The target is bacterial ketosteroid isomerase.

Target sequence: MFGEGGYFYDVAAAKKYYGDDIGVTVDVYAAAFPDMHRELIEVYVTGDLVVVELTLNGVHNGDLNLPKGVVPPTHKKMTTPCCDVFHLKDGKVISFHCYVAVPVLLEQLGIFLNLQAAFRH

Starting nanobody, numbered sequentially along the chain: QVKLEESGGGSVQAGGSLRLSCAASGHTSSTKVMGWFRQVPGKEREGVARIRTSDGSTWYADSVRDRFTISQDNAKNTVYLQMNSLKLEDTAIYYCTLIGVPDPPPFFDLFVWGQGTQVTVSS

Co-folded model of the target and the binder:
Amino acid sequence: MFGEGGYFYDVAAAKKYYGDDIGVTVDVYAAAFPDMHRELIEVYVTGDLVVVELTLNGVHNGDLNLPKGVVPPTHKKMTTPCCDVFHLKDGKVISFHCYVAVPVLLEQLGIFLNLQAAFRH
Amino acid sequence: QVKLEESGGGSVQAGGSLRLSCAASGHTSSTKVMGWFRQVPGKEREGVARIRTSDGSTWYADSVRDRFTISQDNAKNTVYLQMNSLKLEDTAIYYCTLIGVPDPPPFFDLFVWGQGTQVTVSS
Repeated sequence: MFGEGGYFYDVAAAKKYYGDDIGVTVDVYAAAFPDMHRELIEVYVTGDLVVVELTLNGVHNGDLNLPKGVVPPTHKKMTTPCCDVFHLKDGKVISFHCYVAVPVLLEQLGIFLNLQAAFRH
Repeated sequence: QVKLEESGGGSVQAGGSLRLSCAASGHTSSTKVMGWFRQVPGKEREGVARIRTSDGSTWYADSVRDRFTISQDNAKNTVYLQMNSLKLEDTAIYYCTLIGVPDPPPFFDLFVWGQGTQVTVSS
């Protein structure tokens, strides 16, 4: 539950969402992975800070809309590490930073970065 | 949906003991943090004790350390707060909490709160 002025920060996209826009990111991932679910690895609490280690799990059966393009369904399974960082005030979320391990996700989907183009030759 | 069923509150003389219980039901993670916050009217809620269910590690507020003990029964998905050597200052509403991400939606529900249990310590 987000408090007033609370936001979701999609770190991989470098984009913050406020108010009703927070649900948009969930819709994008749910479209790409209709069976997406989280499995918790560990929960850490100190003061008003909560950190959750988890995996994002699902099968890539829909379009994955990335900032630079659309990846059509690969039908491959993801078990992608993610770290969620929550700051709380009066028991409400005032910030949620989501750190998805995108390079791991892409490798699991069979999508390889063109590192050869970046190397010095 | 996750629900918390609380019990064990009431009135006791200073120096006495009470035991609170909190049972979680519904779709919960096997790894979560459960515990209690308390609230004195006119003041903000403060953390009292927590236990991480995966390894049993505990945390206590300084004001209750060595007097309160939190424990778990994972088979019943239940935590207990043993409150010994109670002081007038321990009088508050005690709220059971669960910290974990339910799956699937709402995955933004970080905290689940109980209805609260009155604890009253008298001289």

All structures and binding effects described here are computed predictions rather than laboratory measurements.

## Positions 101 and 111

In the binder's CDR3, V101 grazes target R38 and L40, while F111 rests on target L88. Should we expect V101N with F111Q to bind worse than the starting design?

No, it should bind better, and it becomes the parent sequence. N101 has no steady contact and Q111 only brushes target L88 and G91, so the contacts leave the gain unexplained.

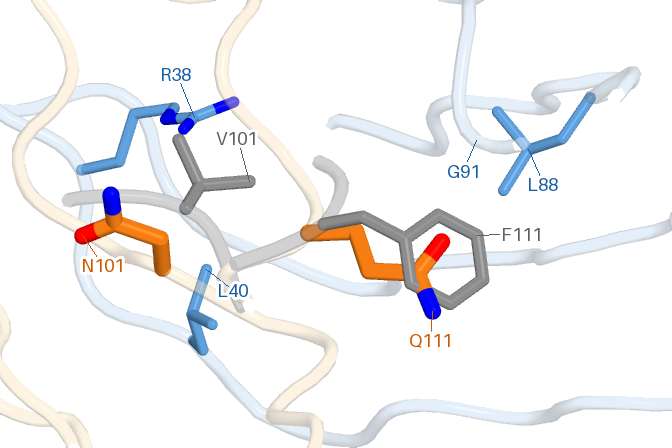
F111Q and V101N near target R38, L40 and L88, with old side chains gray, new ones orange and target residues blue. In every panel, a dashed line is a polar contact in that particular model; the description keeps to bonds found in a majority of the models.

## Positions 107 and 110

Binder F107 touches target V26, and L110 sits against target V50, F86 and L88. Is the F107K, L110Y variant predicted to be a poorer binder than the parent sequence?

Yes, far poorer, with no reliable placement on the target. A charge and a larger, hydroxyl-bearing ring may suit these greasy contacts badly.

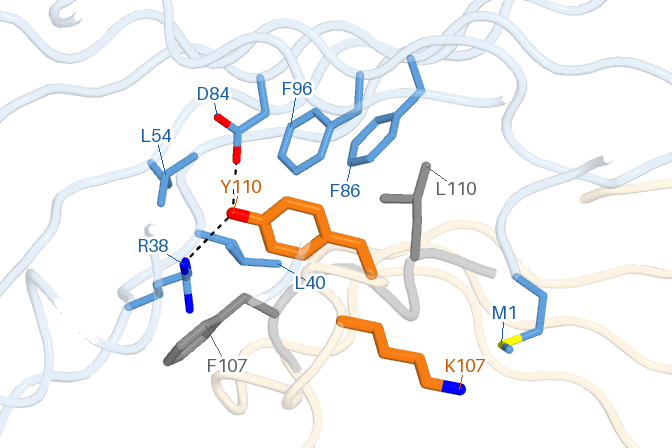
L110Y and F107K near target R38, L40 and F86.

## Positions 31, 33 and 99

Binder T31 (CDR1) meets target I41 and E42, V33 (CDR1) meets V43 and V45, and I99 (CDR3) meets V45 and V50. Do T31V, V33K and I99R weaken predicted binding?

Yes, greatly, and no convincing complex forms. Two positive charges facing the target's valines are a plausible cause.

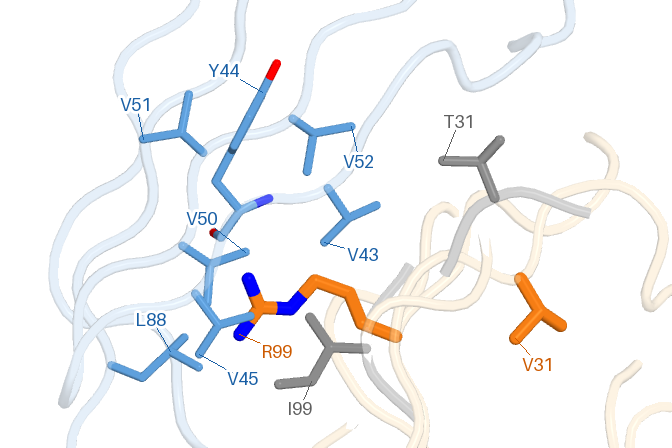
I99R and T31V on the parent's pose, near target V43, V45 and V50.

## Positions 99 and 110

Binder I99 and L110 both lean on target V50 and its hydrophobic neighbors. Should I99W with L110W bind worse?

Yes, it should bind far worse, and its pose is uncertain. Tryptophan is hydrophobic too, but two may be more than this patch can fit.

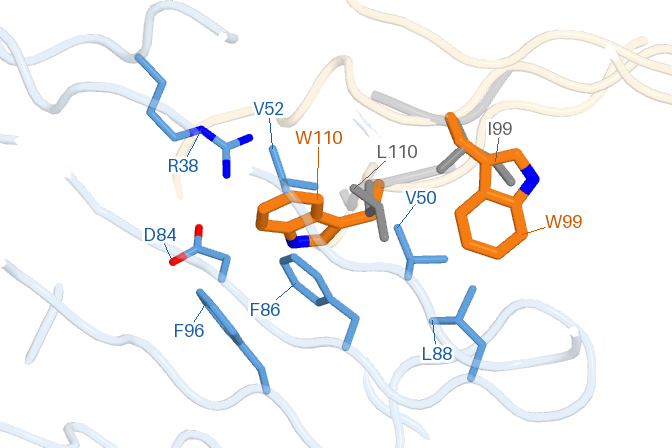
L110W and I99W on the parent's pose, near target V50, F86 and L88.

## Positions 107 and 109

Binder F107 contacts target V26, and D109 skims target M1. Is the F107Y, D109N variant a poorer binder in the prediction?

Yes, much poorer, without a dependable pose. Adding a hydroxyl and removing a charge are modest changes, and the contacts offer no clear explanation.

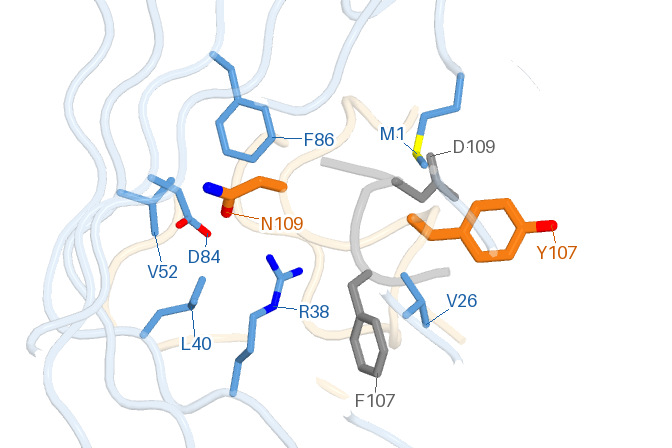
F107Y and D109N on the parent's pose, near target M1, V26 and R38.

## Positions 102, 106 and 110

Binder P102 rests on target L40, P106 grazes M1, and L110 lies against V50, F86 and L88. Do P102G, P106K and L110I make the modelled binding weaker?

No, stronger, and this variant becomes the parent sequence. I110 keeps target F86 and L88, G102 only brushes R38 and L40, and K106 has no stable partner. Binder T31 also picks up target L40. Losing two rigid prolines may let CDR3 settle differently, though no replacement is tested alone.

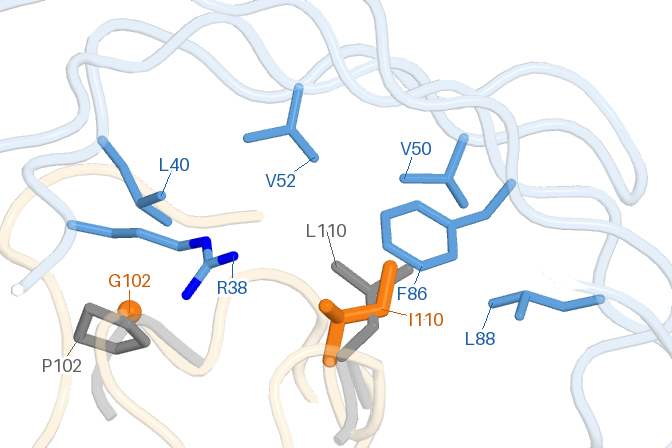
L110I and P102G near target L40, F86 and L88.

## Positions 50, 99 and 110

Binder R50 (CDR2) lies against target V45 and hydrogen-bonds to its backbone. I99 touches target V45 and V50, and I110 touches F86 and L88. Would we expect R50E, I99L and I110H to bind worse?

Yes, far worse, with no settled pose. Glutamate cannot donate arginine's hydrogen bond, and histidine is probably too polar for the hydrophobic patch.

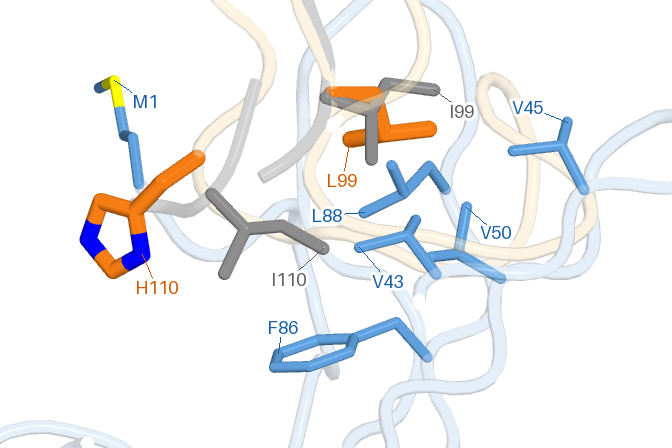
I99L and I110H on the parent's pose, near target V45, V50 and F86.

## Positions 54, 108 and 109

Binder S54 (CDR2) hydrogen-bonds to target E42, and D109 to the backbone of target M1. F108 nestles among target M1, F2, I22 and F96. Is the S54F, F108Y, D109E variant predicted to be poorer?

Yes, far poorer, and it cannot be placed reliably. Phenylalanine at 54 has no hydroxyl to offer target E42, which may contribute.

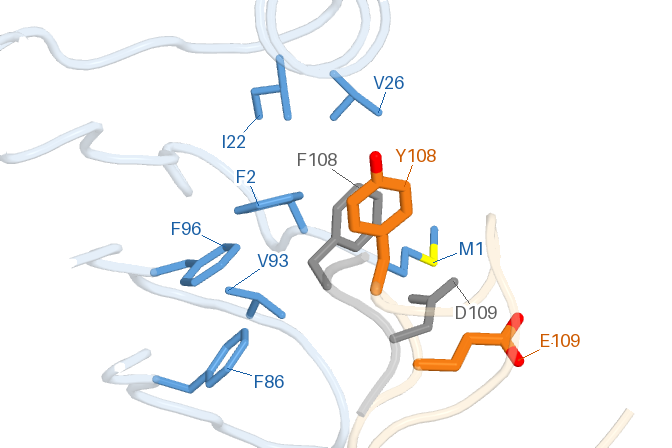
F108Y and D109E on the parent's pose, near target M1, F2 and F96.

## Positions 31, 50 and 103

Binder T31 touches target L40 and I41 and hydrogen-bonds to E42. R50 holds target V45, while D103 skims H37 and R38. Do T31S, R50S and D103L weaken computed binding?

Yes, sharply, leaving the pose in doubt. The two serines may simply be too small to preserve the packing.

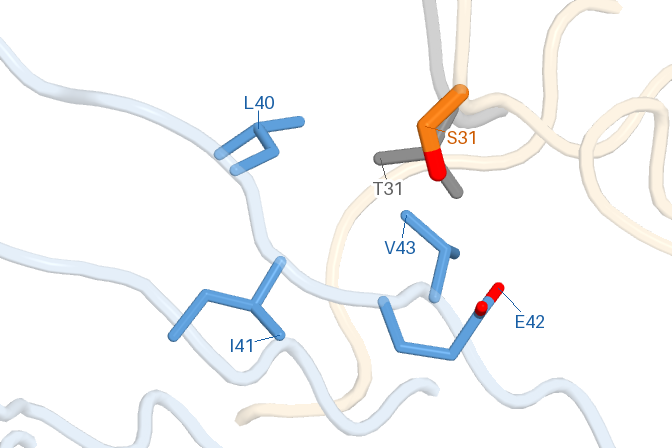
T31S on the parent's pose, near target L40, I41 and E42.

## Positions 54 and 100

Binder S54 bonds to target E42, and G100 lies just within reach of target L40 and V43. Should S54N with G100L bind worse?

Yes, the prediction is far worse, with no credible complex. Leucine may crowd the space glycine leaves, and asparagine may not match serine's bonding geometry.

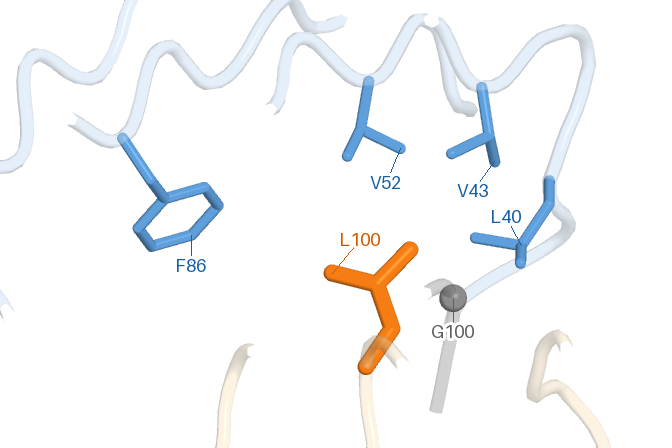
G100L near target L40, V43 and V52.

## Positions 52 and 108

Binder R52 (CDR2) forms a salt bridge with target E42 and rests on Y44. F108 sits among target M1, F2, I22 and F96. Is the R52F, F108Y variant a poorer predicted binder?

Yes, poorer, and it binds in a different pose. F52 lies against target L40, I41 and E42, while Y108 meets R38, F86 and F96 and hydrogen-bonds to D84. These contacts apparently fail to make up for the lost salt bridge and original packing.

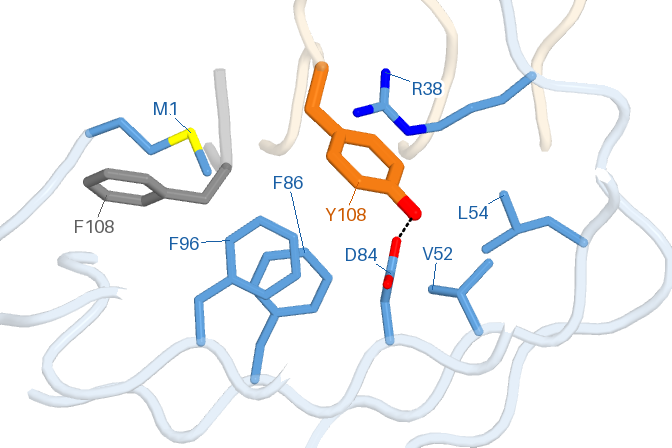
F108Y near target R38, D84 and F86, with the old binder laid onto the new pose.

## Positions 103 and 107

Binder D103 grazes target H37 and R38, and F107 now contacts target F8, V26 and F96. Do D103M and F107G weaken modelled binding?

Yes, and the pose shifts. M103 reaches target R38, L40 and F86, and binder P104 gains R38 and F96. However, G107 holds nothing steadily and binder T31 loses target L40. Giving up the aromatic ring may cost more than methionine adds.

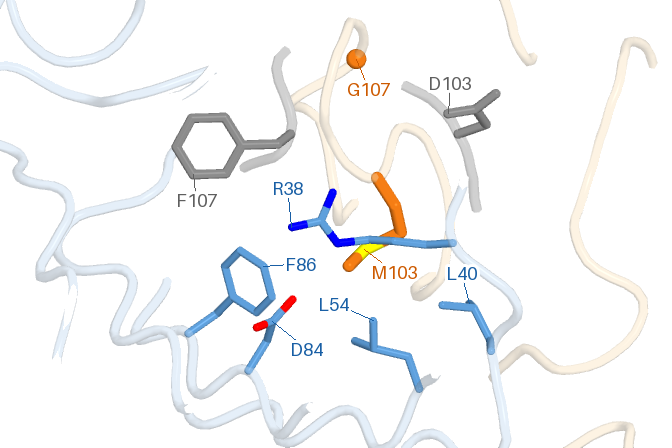
D103M and F107G near target R38, L40 and F86, with the old binder laid onto the new pose.

## Positions 29, 102 and 103

Binder S29 (CDR1) touches target L40, while G102 and D103 pass lightly by target R38. Should we expect S29I, G102N and D103R to bind worse?

Yes, far worse, with no trustworthy pose. All three add bulk, and the new arginine may repel target R38.

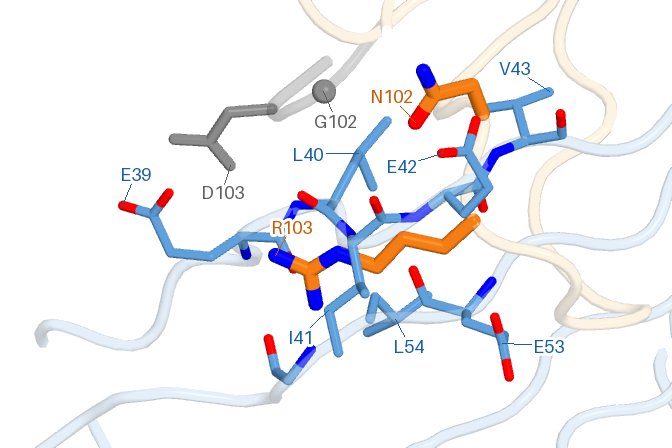
D103R and G102N on the parent's pose, near target L40, I41 and E42.

## Positions 50, 52 and 54

In the binder's CDR2, R50 bonds to the backbone of target V45, while R52 and S54 hold target E42. Is the R50H, R52I, S54A variant predicted to be poorer?

Yes, much poorer, and no clear pose emerges. Neither isoleucine nor alanine can hydrogen-bond through its side chain, which probably strands the target's glutamate.

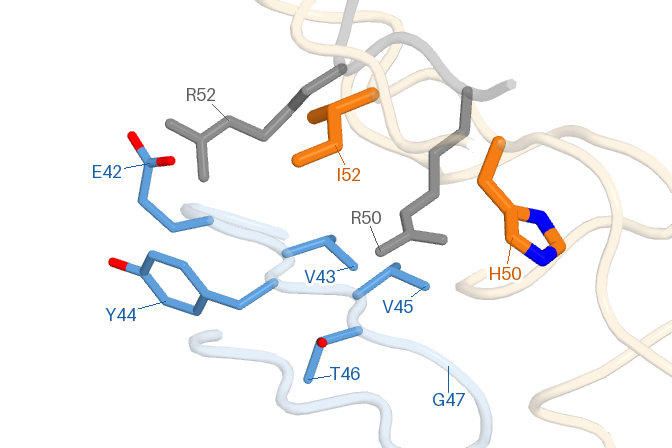
R52I and R50H near target E42, Y44 and V45.

## Positions 54, 102 and 109

Binder S54 bonds to target E42, G102 brushes R38 and L40, and D109 bonds to the backbone of M1. Do S54W, G102L and D109Y weaken predicted binding?

Yes, severely, and the placement becomes unreliable. The larger side chains may both crowd the interface and break those two hydrogen bonds.

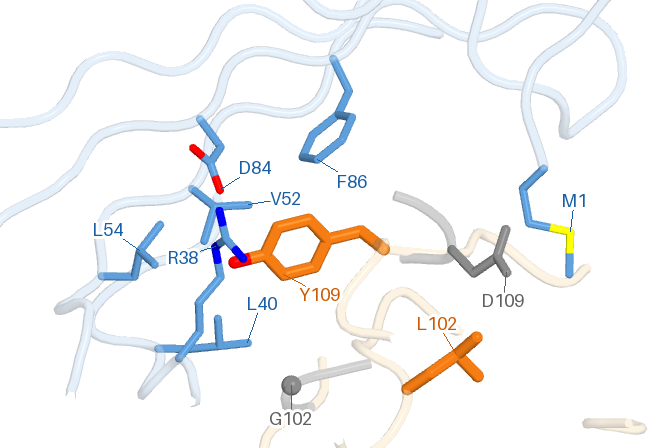
D109Y and G102L near target M1, R38 and L40.

## Positions 103 and 105

Binder D103 skims target H37 and R38, and P105 has no lasting contact. Should D103G with P105Y bind worse?

No, it should bind better, and it becomes the parent sequence. Y105 settles against target V26, Y29, M36, R38 and L56, with backbone hydrogen bonds to M36 and R38. The backbone of G103 also bonds to that of target R38. Binder N101 now hydrogen-bonds to target D84 and touches F86, while binder F108 lets go of target F2 and I22.

Tyrosine probably fills a largely hydrophobic site, and unlike proline it has a backbone NH to donate. Glycine may help the loop bend into place, but the two effects cannot be separated.

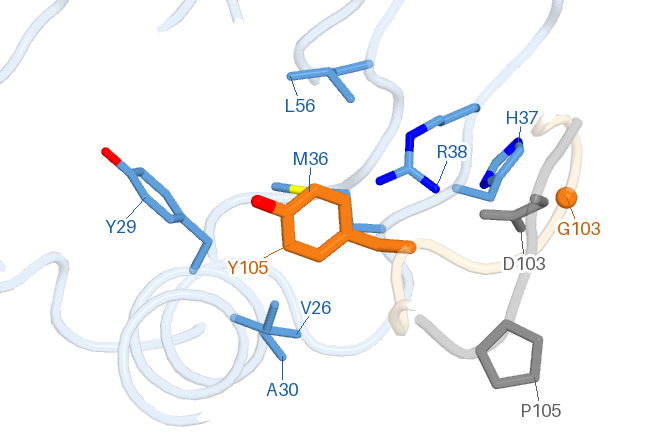
P105Y and D103G near target Y29, M36 and R38, with the old binder laid onto the new pose.

## Positions 54 and 108

Binder S54 still bonds to target E42, while F108 now only grazes target M1 and R38. Is the S54D, F108W variant a poorer binder in the model?

Yes, far poorer, with no firm pose. Aspartate would face a like charge in target E42, a likely penalty, though the larger ring could also matter.

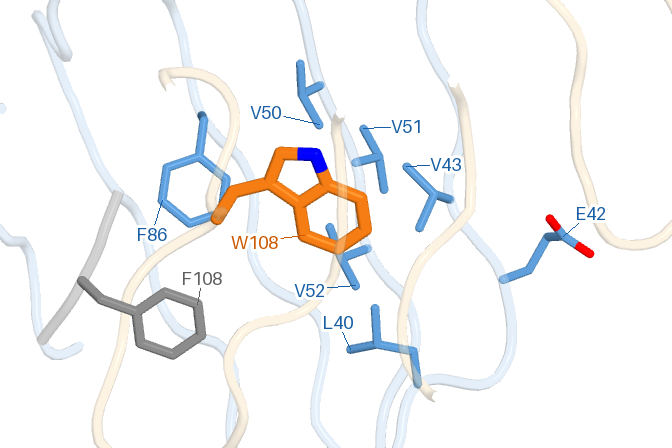
F108W on the parent's pose, near target L40, V52 and F86.

## Positions 50, 101 and 107

Binder R50 rests on target V45, and N101 touches target R38 and F86 while bonding to D84. F107 no longer has a steady partner. Do R50A, N101E and F107W weaken computed binding?

Yes, greatly, and the pose is uncertain. Glutamate may repel target D84, and alanine probably falls short of target V45.

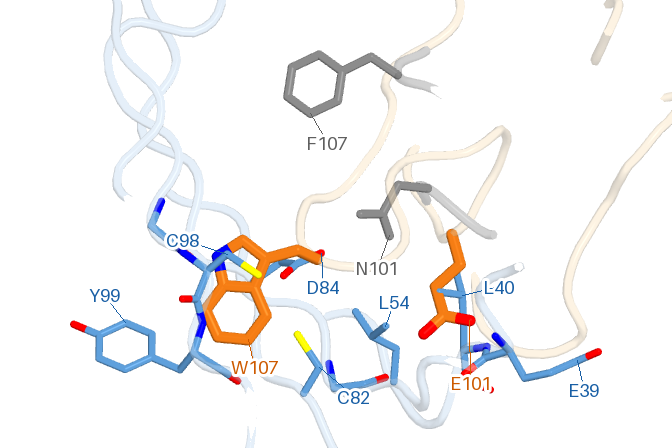
F107W and N101E on the parent's pose, near target L40, L54 and D84.

## What the target wants

The best design carries V101N, P102G, D103G, P105Y, P106K, L110I and F111Q. It is predicted to bind far better than the start, with a confidently modelled interface.

Final sequence: QVKLEESGGGSVQAGGSLRLSCAASGHTSSTKVMGWFRQVPGKEREGVARIRTSDGSTWYADSVRDRFTISQDNAKNTVYLQMNSLKLEDTAIYYCTLIGNGGPYKFFDIQVWGQGTQVTVSS

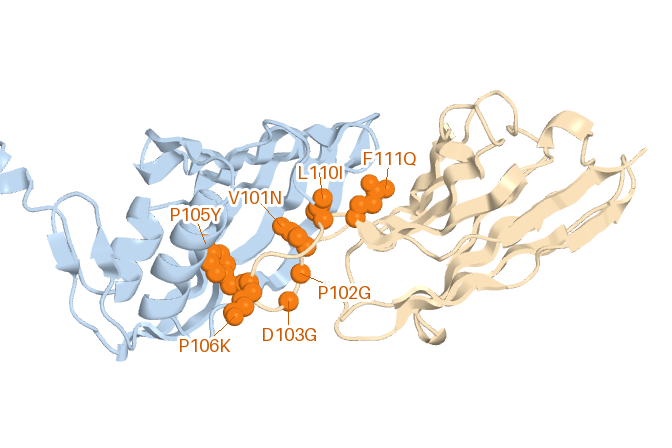
The whole final complex, with the target pale blue, the binder pale orange and side chains that differ from the start as orange spheres.

The predictions favor a binder that grips the target's strand from L40 to V45. Binder R52 and S54 give target E42 a positive charge and a small hydrogen-bond donor, while S29, T31 and R50 pack along the strand. Medium-sized aliphatic side chains at binder V33, I99 and I110 cover target V43, V45, V50 and F86.

In CDR3, they favor an aromatic residue at 105 against target V26, Y29, M36 and L56, flexible glycines at 102 and 103, and a neutral hydrogen-bonding residue at 101 beside target D84.

They disfavor charges or large rings at binder 99 and 110, acids facing target E42 or D84, and the loss of either CDR2 arginine or of S54. Every variant changes several positions at once, so these preferences remain inferences from combinations.